# Fitting a nanobody to a helical face of a bacterial repressor

The surface this nanobody covers is mostly helical, with hydrophobic side chains lying among charged ones. It belongs to a putative repressor from bacteria.

Target sequence: MAKKTRHKGDEAGRPAKTLHVDAEHKAAVGRRLRRIEGQVRGIEQMIEEDRYCVDILTQIAAVHSGLRAVAKETLRHHLRHCVRDAMANDPGSLERTIEELLEVYHRVR

Starting nanobody: QVQLVETGGGLVQPGGSLRLSCTASGFISNIDYMTWYRQAPGKQRELVAVILIVVDLINYTDSVRGRFTISRDNTKNMVYLQMNSLKPEDTAVYYCNVNSNDSWGQGTQVTVSS

Predicted structure:
């Protein structure tokens, strides 16, 4: 009787960078994204109502600020794990790992 | 084009403390992270501590965790390494770096003598 012959879940597969759930992080980012969704719908309604462009642009700026906060928190969460793993298992890779992720972050901001 | 100057090293007895400083000068537009390394005679330079300023994250190599503290001056250009409970195996030349800059400073010698 061989349990190992079953391969459910291998593909994507390494669920990840981590199987370990960070539910608190996911919940916080999710709440912020749901708020941003509502703000985007509000902008659509303002356009349908022919609202003043300055009011529309102000709401667009608020959405952009919210997305920037999500990007920062996503990076912070990921770097916490990458830095911990590199310091424990492969310290020689730490600077490269940090630089690669920061390069992406600077392009997104 | 960043110049790094490490200071604060010296001779100290086991159990003692030292505070190292790193001053970065030259063109400094954005400091994303800073690191401390050390190199003992005959050994490779090893990572000691990192502070990722952009995301407020700090970490240490296991051999110094709980004894060393990396911090920086909010007015910028300076990073510190507070070293407590020093041991003979902490004896090394200590170096800082900023954003993986290619040029190293002279370092500062820390000697822990029993």
């Amino acid at each position: 009787m061989a349990k190992k012959t079953r391969h459910k879940g291998d593909e994507a597969g390494r669920p990840a960078k981590t199987l370990h759930v960070d539910a608190e992080h996911k919940a916080a980012v999710g709440r912020r994204l749901r708020r941003i969704e509502g703000q985007v719908r509000g902008i659509e309604q303002m356009i349908e109502e022919d609202r003043y462009c300055v009011d529309i642009l102000t709401q667009i700026a608020a959405v952009h600020s919210g997305l920037r906060a999500v990007a920062k928190e996503t990076l912070r969460h990921h770097l916490r794990h990458c830095v911990r793993d590199a310091m424990a298992n492969d310290p020689g890779s730490l600077e490269r790992t940090i630089e690669e992720l920061l390069e992406v972050y600077h392009r997104v901001r | 084009q960043v110049q790094l100057v490490e200071t604060g090293g010296g001779l100290v007895q086991p159990g003692g403390s030292l505070r190292l400083s790193c001053t970065a000068s030259g063109f400094i537009s954005n400091i994303d992270y800073m690191t401390w390394y050390r190199q003992a005679p005959g050994k490779q330079r090893e990572l000691v501590a990192v502070i990722l300023i952009v995301v407020d994250l700090i970490n240490y190599t296991d051999s110094v965790r709980g004894r060393f503290t990396i911090s920086r001056d909010n007015t910028k250009n300076m990073v510190y390494l507070q070293m407590n409970s020093l041991k003979p195996e902490d004896t090394a030349v200590y170096y800082c770096n900023v954003n993986s800059n290619d040029s190293w400073g002279q370092g500062t010698q820390v000697t822990v003598s029993s």

All structures and binding effects here are computed predictions, not measurements. Numbering is sequential along each chain and follows no antibody scheme. Each variant is compared with its parent, the best design so far.

## p.Tyr33Arg

Q: What happens when p.Tyr33Arg puts a positive charge in the binder's CDR1 loop?

A: Computed binding goes down. Tyr33 rests against target Ile98, Glu99 and Leu102 and hydrogen-bonds to Glu99. Arginine could in principle pair with that glutamate, but the variant cannot be placed reliably.

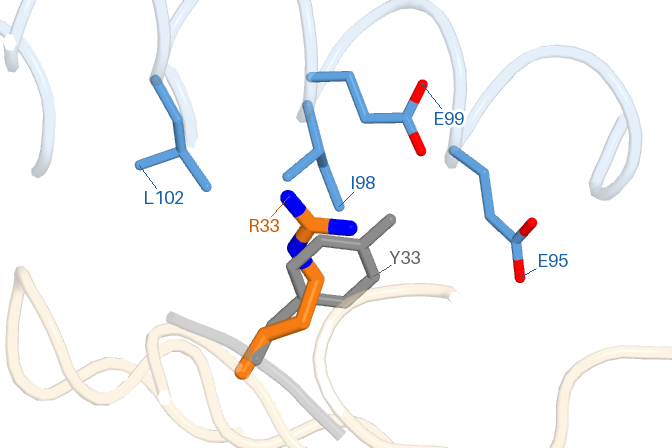
p.Tyr33Arg, with the old side chain gray, the new one orange, and target Glu95, Ile98, Glu99 and Leu102 blue. Throughout, dashed lines are the polar contacts of just the one model drawn; the discussion ignores those that don't recur across predictions.

## p.Leu57Ile

Q: Does moving a side-chain branch in CDR2, with p.Leu57Ile, matter?

A: Computed binding is about the same, so the parent stays. Both isomers touch target Leu79 and Arg80, and isoleucine adds Arg76. Binder Leu52 gains target Val83 while binder Tyr33 loses target Leu102, perhaps an even trade.

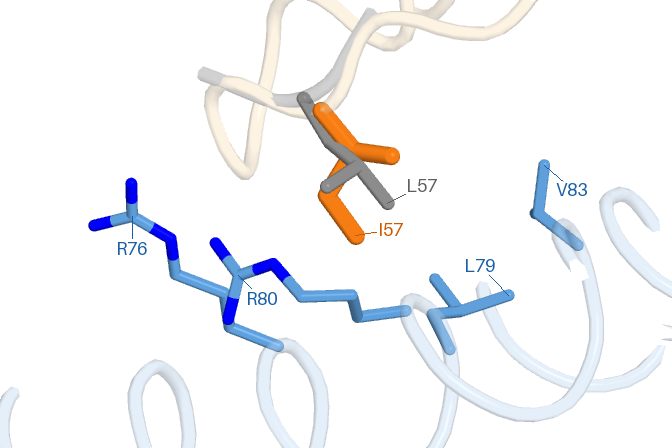
p.Leu57Ile beside target Arg76, Leu79, Arg80 and Val83.

## p.Tyr33Pro and p.Leu52Phe

Q: How do p.Tyr33Pro in CDR1 and p.Leu52Phe in CDR2 fare together?

A: The pair is disfavored by the calculation. In the parent, both positions touch target Ile98, and binder Leu52 also meets target Leu79. The variant has no dependable placement, and the two effects cannot be separated.

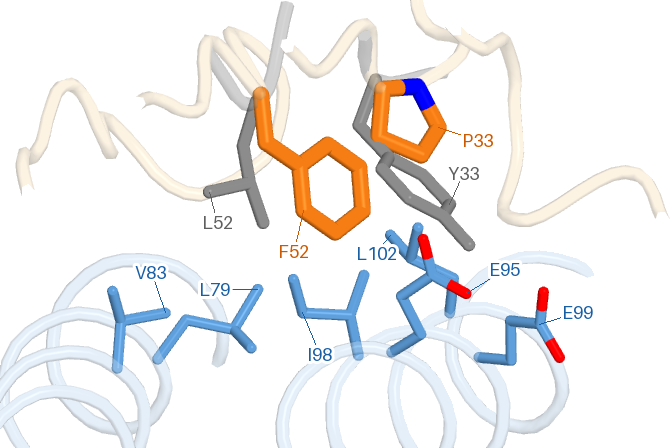
p.Tyr33Pro and p.Leu52Phe laid onto the parent's pose, near target Leu79, Ile98, Glu99 and Leu102.

## p.Ser100Ala

Q: What follows when p.Ser100Ala removes a hydroxyl from CDR3?

A: The change is computed to be neutral and is not kept. Serine hydrogen-bonds to target Glu95 and Glu99, whereas alanine only leans on Glu95. Those bonds seem to contribute little.

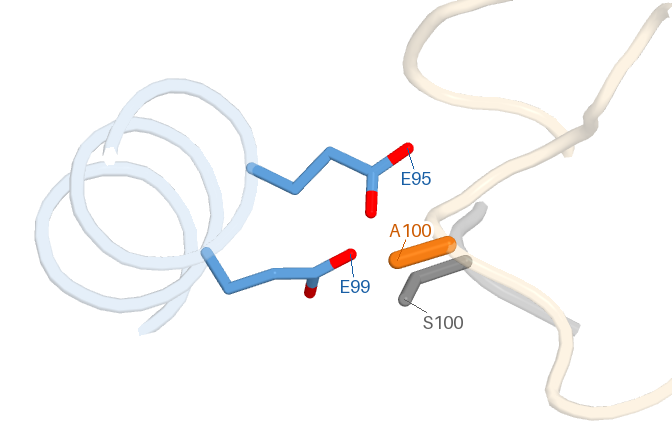
p.Ser100Ala beside target Glu95 and Glu99.

## p.Thr35Leu and p.Asn59Arg

Q: What comes of two larger side chains, p.Thr35Leu in CDR1 and p.Asn59Arg in CDR2?

A: The pair is predicted to stabilize the complex, and both changes enter the parent. Leucine lies against target Glu95, which threonine only grazes. Arginine keeps asparagine's contact with target Val83 and trades Met87 for Arg80, despite their like charges.

Binder Val50 gains target Val83, and binder Asn97 gains a hydrogen bond to target Glu95. Binder Leu47 and Leu52 lose target Leu94 and Ile98, respectively. Added packing may outweigh the repulsion, but neither change can be credited alone.

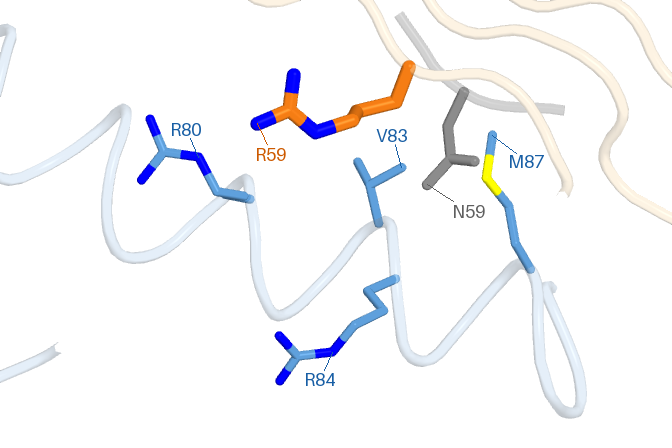
p.Asn59Arg beside target Arg80, Val83, Arg84 and Met87.

## p.Tyr33Gln

Q: How does a neutral amide, p.Tyr33Gln, compare with the CDR1 ring?

A: It is strongly disfavored by the calculation. Losing the ring's broad contact with target Ile98, Glu99 and Leu102 may contribute, though the variant's position is too uncertain to show this.

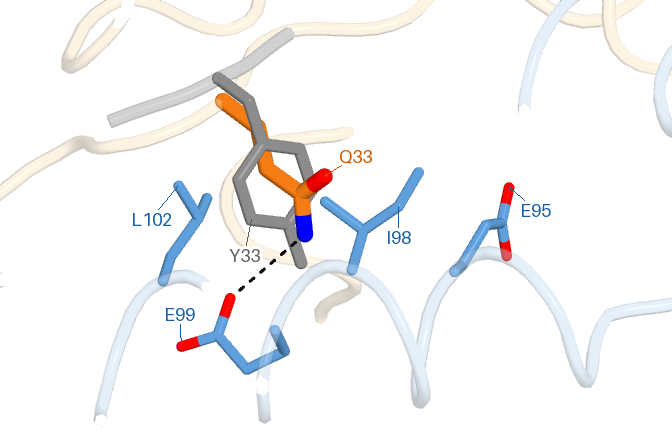
p.Tyr33Gln near target Ile98, Glu99 and Leu102.

## p.Tyr33Phe and p.Val54Glu

Q: What if p.Tyr33Phe removes only the hydroxyl, while p.Val54Glu adds an acid to CDR2?

A: Computed binding drops sharply, and no trustworthy pose emerges. Phenylalanine cannot make tyrosine's hydrogen bond to target Glu99, and glutamate puts a charge where valine meets target Leu102 and Tyr105. Either change could be responsible.

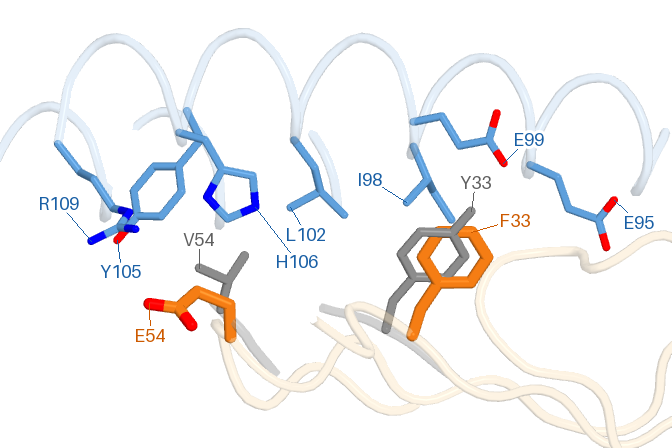
p.Tyr33Phe and p.Val54Glu near target Ile98, Glu99, Leu102 and Tyr105.

## p.Leu57Asp

Q: What does a negative charge do in CDR2, as p.Leu57Asp?

A: It is predicted to destabilize the complex. Leucine spans target Arg76, Leu79 and Arg80, while aspartate keeps only Arg80, forming a salt bridge. Binder Val55 gains target Leu79, but binder Leu52 loses it and binder Val50 loses target Val83. Hydrophobic coverage appears worth more here than charge pairing.

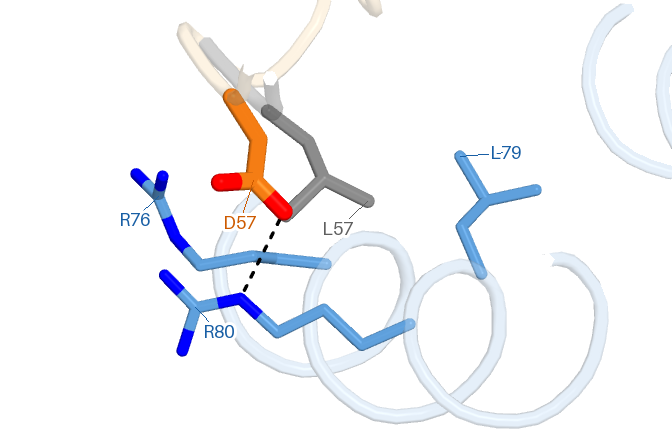
p.Leu57Asp beside target Arg76, Leu79 and Arg80.

## p.Tyr33Asn and p.Asp56Gln

Q: How do two amides, p.Tyr33Asn in CDR1 and p.Asp56Gln in CDR2, fare?

A: Computed binding holds about level, and the parent stays. Asparagine only brushes target Ile98 and Leu102. Glutamine replaces aspartate's salt bridge to target Lys72 with a hydrogen bond and adds a backbone hydrogen bond to Arg76.

Among other gains and losses, binder Leu35 and Leu52 reach target Ile98, possibly compensating for the missing ring. Tyrosine thus seems replaceable in at least this combination.

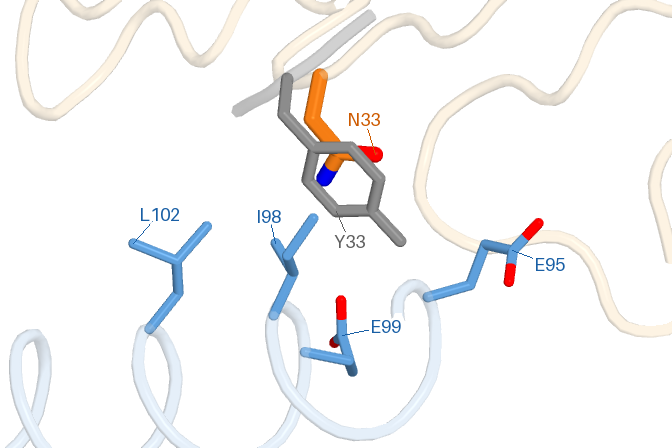
p.Tyr33Asn near target Ile98, Glu99 and Leu102.

## p.Leu35Phe and p.Asn99Glu

Q: What results from p.Leu35Phe in CDR1 with p.Asn99Glu in CDR3?

A: The variant is far less likely to bind, by the model. In the parent, Leu35 touches target Glu95, and binder Asn99 skims target Glu99. Crowding by the ring or repulsion between acids is plausible, but there is no reliable pose to check.

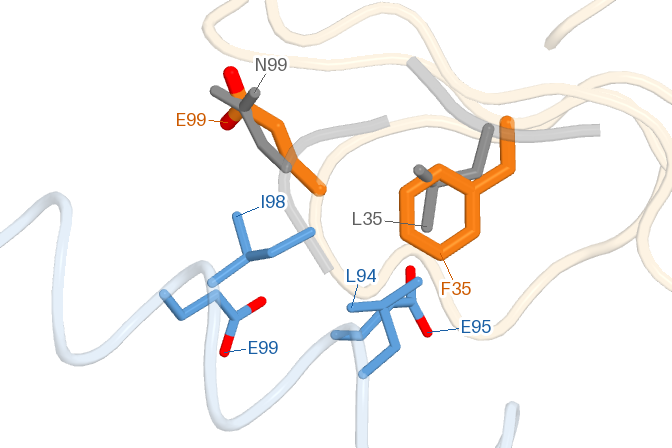
p.Leu35Phe and p.Asn99Glu near target Leu94, Glu95, Ile98 and Glu99.

## p.Leu52Ile

Q: Does swapping isomers in CDR2, with p.Leu52Ile, make a difference?

A: Computed binding goes up, and the change is carried forward. The parent's leucine touches only target Leu79, while isoleucine also reaches Ile98. Branching nearer the backbone may fit better between these hydrophobic residues.

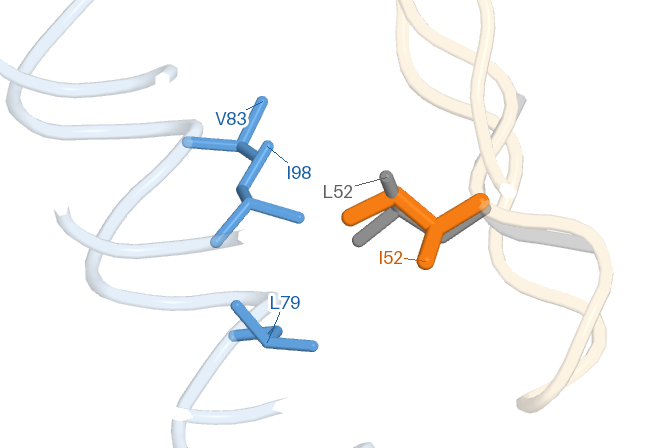
p.Leu52Ile beside target Leu79, Val83 and Ile98.

## p.Val54Tyr

Q: What does a large aromatic side chain, p.Val54Tyr, do in CDR2?

A: It is computed to be unfavorable. Valine touches target Tyr105; tyrosine adds Leu102 and His106, with a hydrogen bond to the latter. Binder Val55 loses target Lys72, but the contacts do not clearly explain the decline.

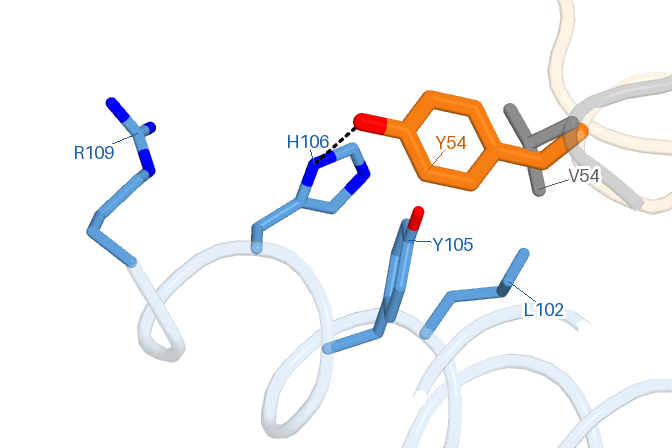
p.Val54Tyr beside target Leu102, Tyr105 and His106.

## p.Met34Ile

Q: How does p.Met34Ile, a shorter, branched side chain in CDR1, compare?

A: Computed binding is essentially unchanged, so methionine stays. Neither residue makes lasting contact with the target.

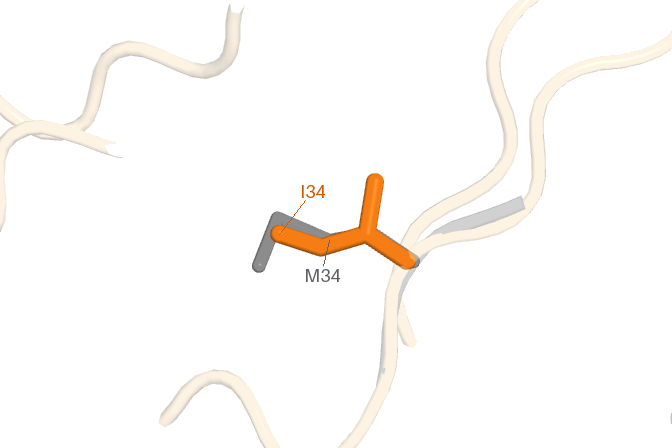
p.Met34Ile, with no target residue close enough to draw.

## p.Val54Pro

Q: What happens when p.Val54Pro restricts the CDR2 backbone?

A: The change is favored by the calculation and joins the parent. Proline keeps valine's contact with target Tyr105 and adds Leu102, which binder Ile52 now reaches too. A compact, rigid, nonpolar ring may seat the loop better on this patch.

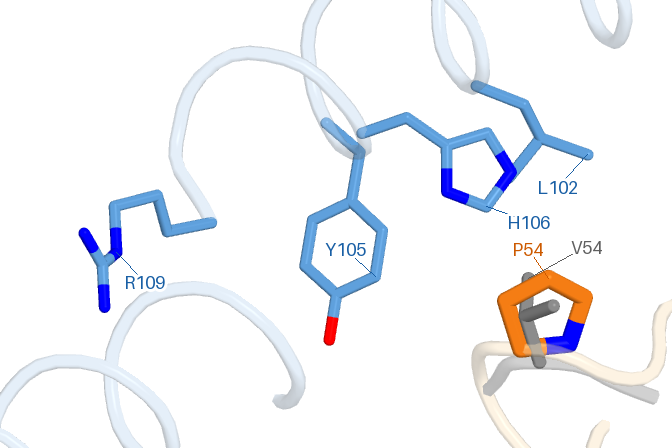
p.Val54Pro beside target Leu102, Tyr105 and His106.

## p.Tyr33Lys

Q: How does a flexible, positive side chain, p.Tyr33Lys, fare in CDR1?

A: It is predicted to destabilize the complex greatly. This parent's tyrosine covers target Ile98 and Leu102, a hydrophobic surface that probably suits a charge poorly. The variant cannot be positioned with confidence.

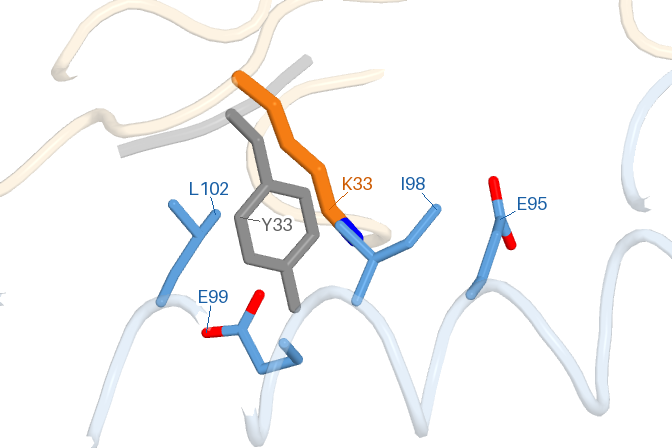
p.Tyr33Lys near target Ile98, Glu99 and Leu102.

## p.Asp56Ser

Q: What if p.Asp56Ser removes a charge from CDR2?

A: The variant is about as likely to bind, by the model, and is not kept. The salt bridge to target Lys72 becomes a hydrogen bond, and binder Pro54 gains target His106. The charge appears dispensable.

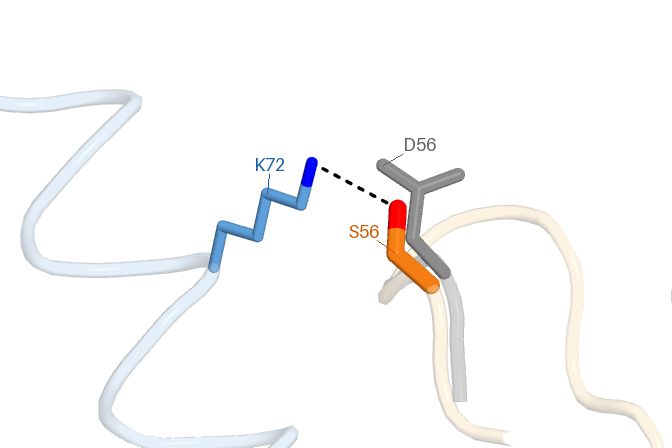
p.Asp56Ser beside target Lys72, with the parent laid onto the new pose.

## p.Ile58Thr

Q: What is the effect of a smaller, polar residue in CDR2, p.Ile58Thr?

A: Computed binding falls steeply. Neither residue steadily touches the target, yet binder Tyr37, Val50 and Thr61 lose target Pro91, Val83 and Met87, respectively. Binder Ser100 gains contacts with target Glu95 and Glu99. Isoleucine may support the binding surface indirectly.

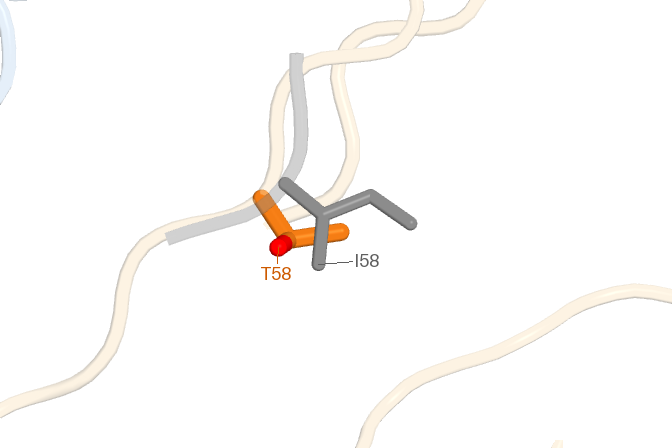
p.Ile58Thr, with no target residue near enough to show.

## p.Asp32Asn

Q: Does turning a CDR1 acid into its amide, p.Asp32Asn, matter?

A: The change is computed to be neutral, and aspartate stays. Aspartate touches target Leu102 and hydrogen-bonds to His106, while asparagine only grazes both. Binder Asp56 gains packing against target Lys72, perhaps offsetting the loss.

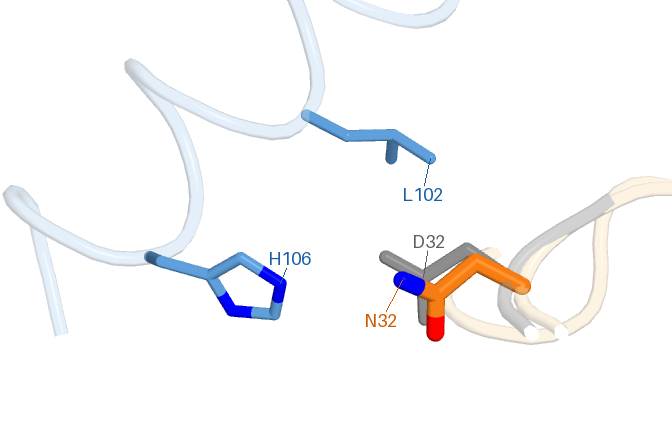
p.Asp32Asn beside target Leu102 and His106.

## p.Asp56Ser and p.Ile58Thr

Q: How do p.Asp56Ser and p.Ile58Thr behave together in CDR2?

A: The pair is computed to be highly unfavorable. Serine gives up the salt bridge to target Lys72 and makes a backbone hydrogen bond to Arg76, while threonine again has no steady contact. Despite gains elsewhere, the same contacts with target Pro91, Val83 and Met87 disappear. The single variants point to p.Ile58Thr as the cause.

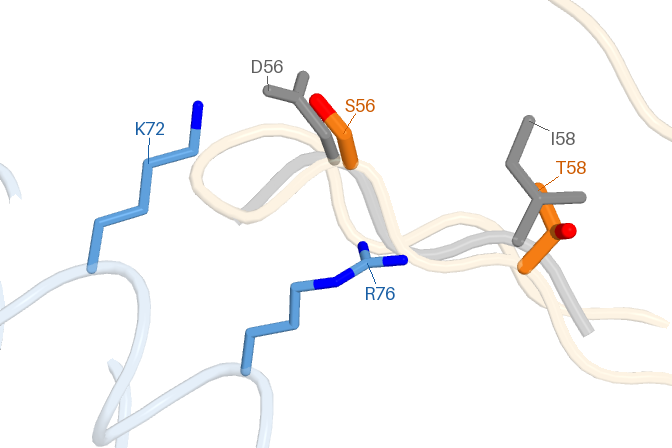
p.Asp56Ser and p.Ile58Thr with target Lys72 and Arg76.

## The design and its interface

The best design carries p.Thr35Leu, p.Leu52Ile, p.Val54Pro and p.Asn59Arg. It is strongly favored over the start by the calculation, and its interface is predicted with moderate confidence.

Final nanobody: QVQLVETGGGLVQPGGSLRLSCTASGFISNIDYMLWYRQAPGKQRELVAVIIIPVDLIRYTDSVRGRFTISRDNTKNMVYLQMNSLKPEDTAVYYCNVNSNDSWGQGTQVTVSS

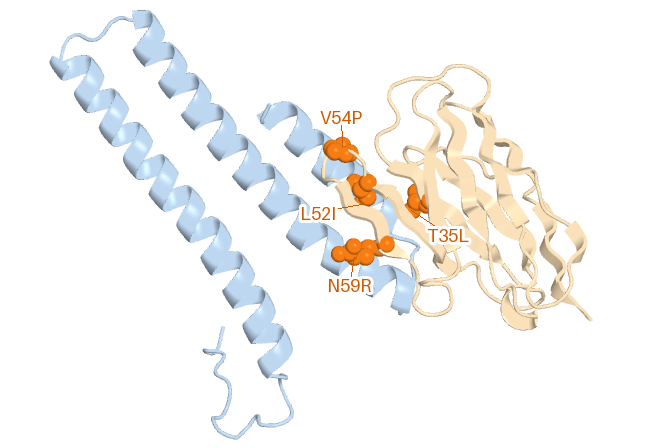
The whole final complex, with the target pale blue, the binder pale orange and the changed side chains as orange spheres.

The predictions favor well-fitted nonpolar side chains over the target's hydrophobic residues. Binder Ile52 bridges target Leu79, Ile98 and Leu102, and binder Pro54 covers target Leu102 and Tyr105. Leucine or isoleucine at binder position 57 suits target Leu79 and Arg80. Tyrosine is the safest choice at binder position 33, matched only by asparagine paired with p.Asp56Gln.

Around this core, binder Leu35, Tyr37 and Asn97 meet target Glu95, and binder Arg59 lies on target Arg80 and Val83, though Leu35 and Arg59 are supported only as a pair. Binder positions 32, 56 and 100 tolerate the small neutral replacements tried.

The predictions argue against a positive charge at binder position 33, aspartate at 57 and bulky tyrosine at 54. They also strongly favor isoleucine over threonine at 58, even though it makes no steady contact with the target.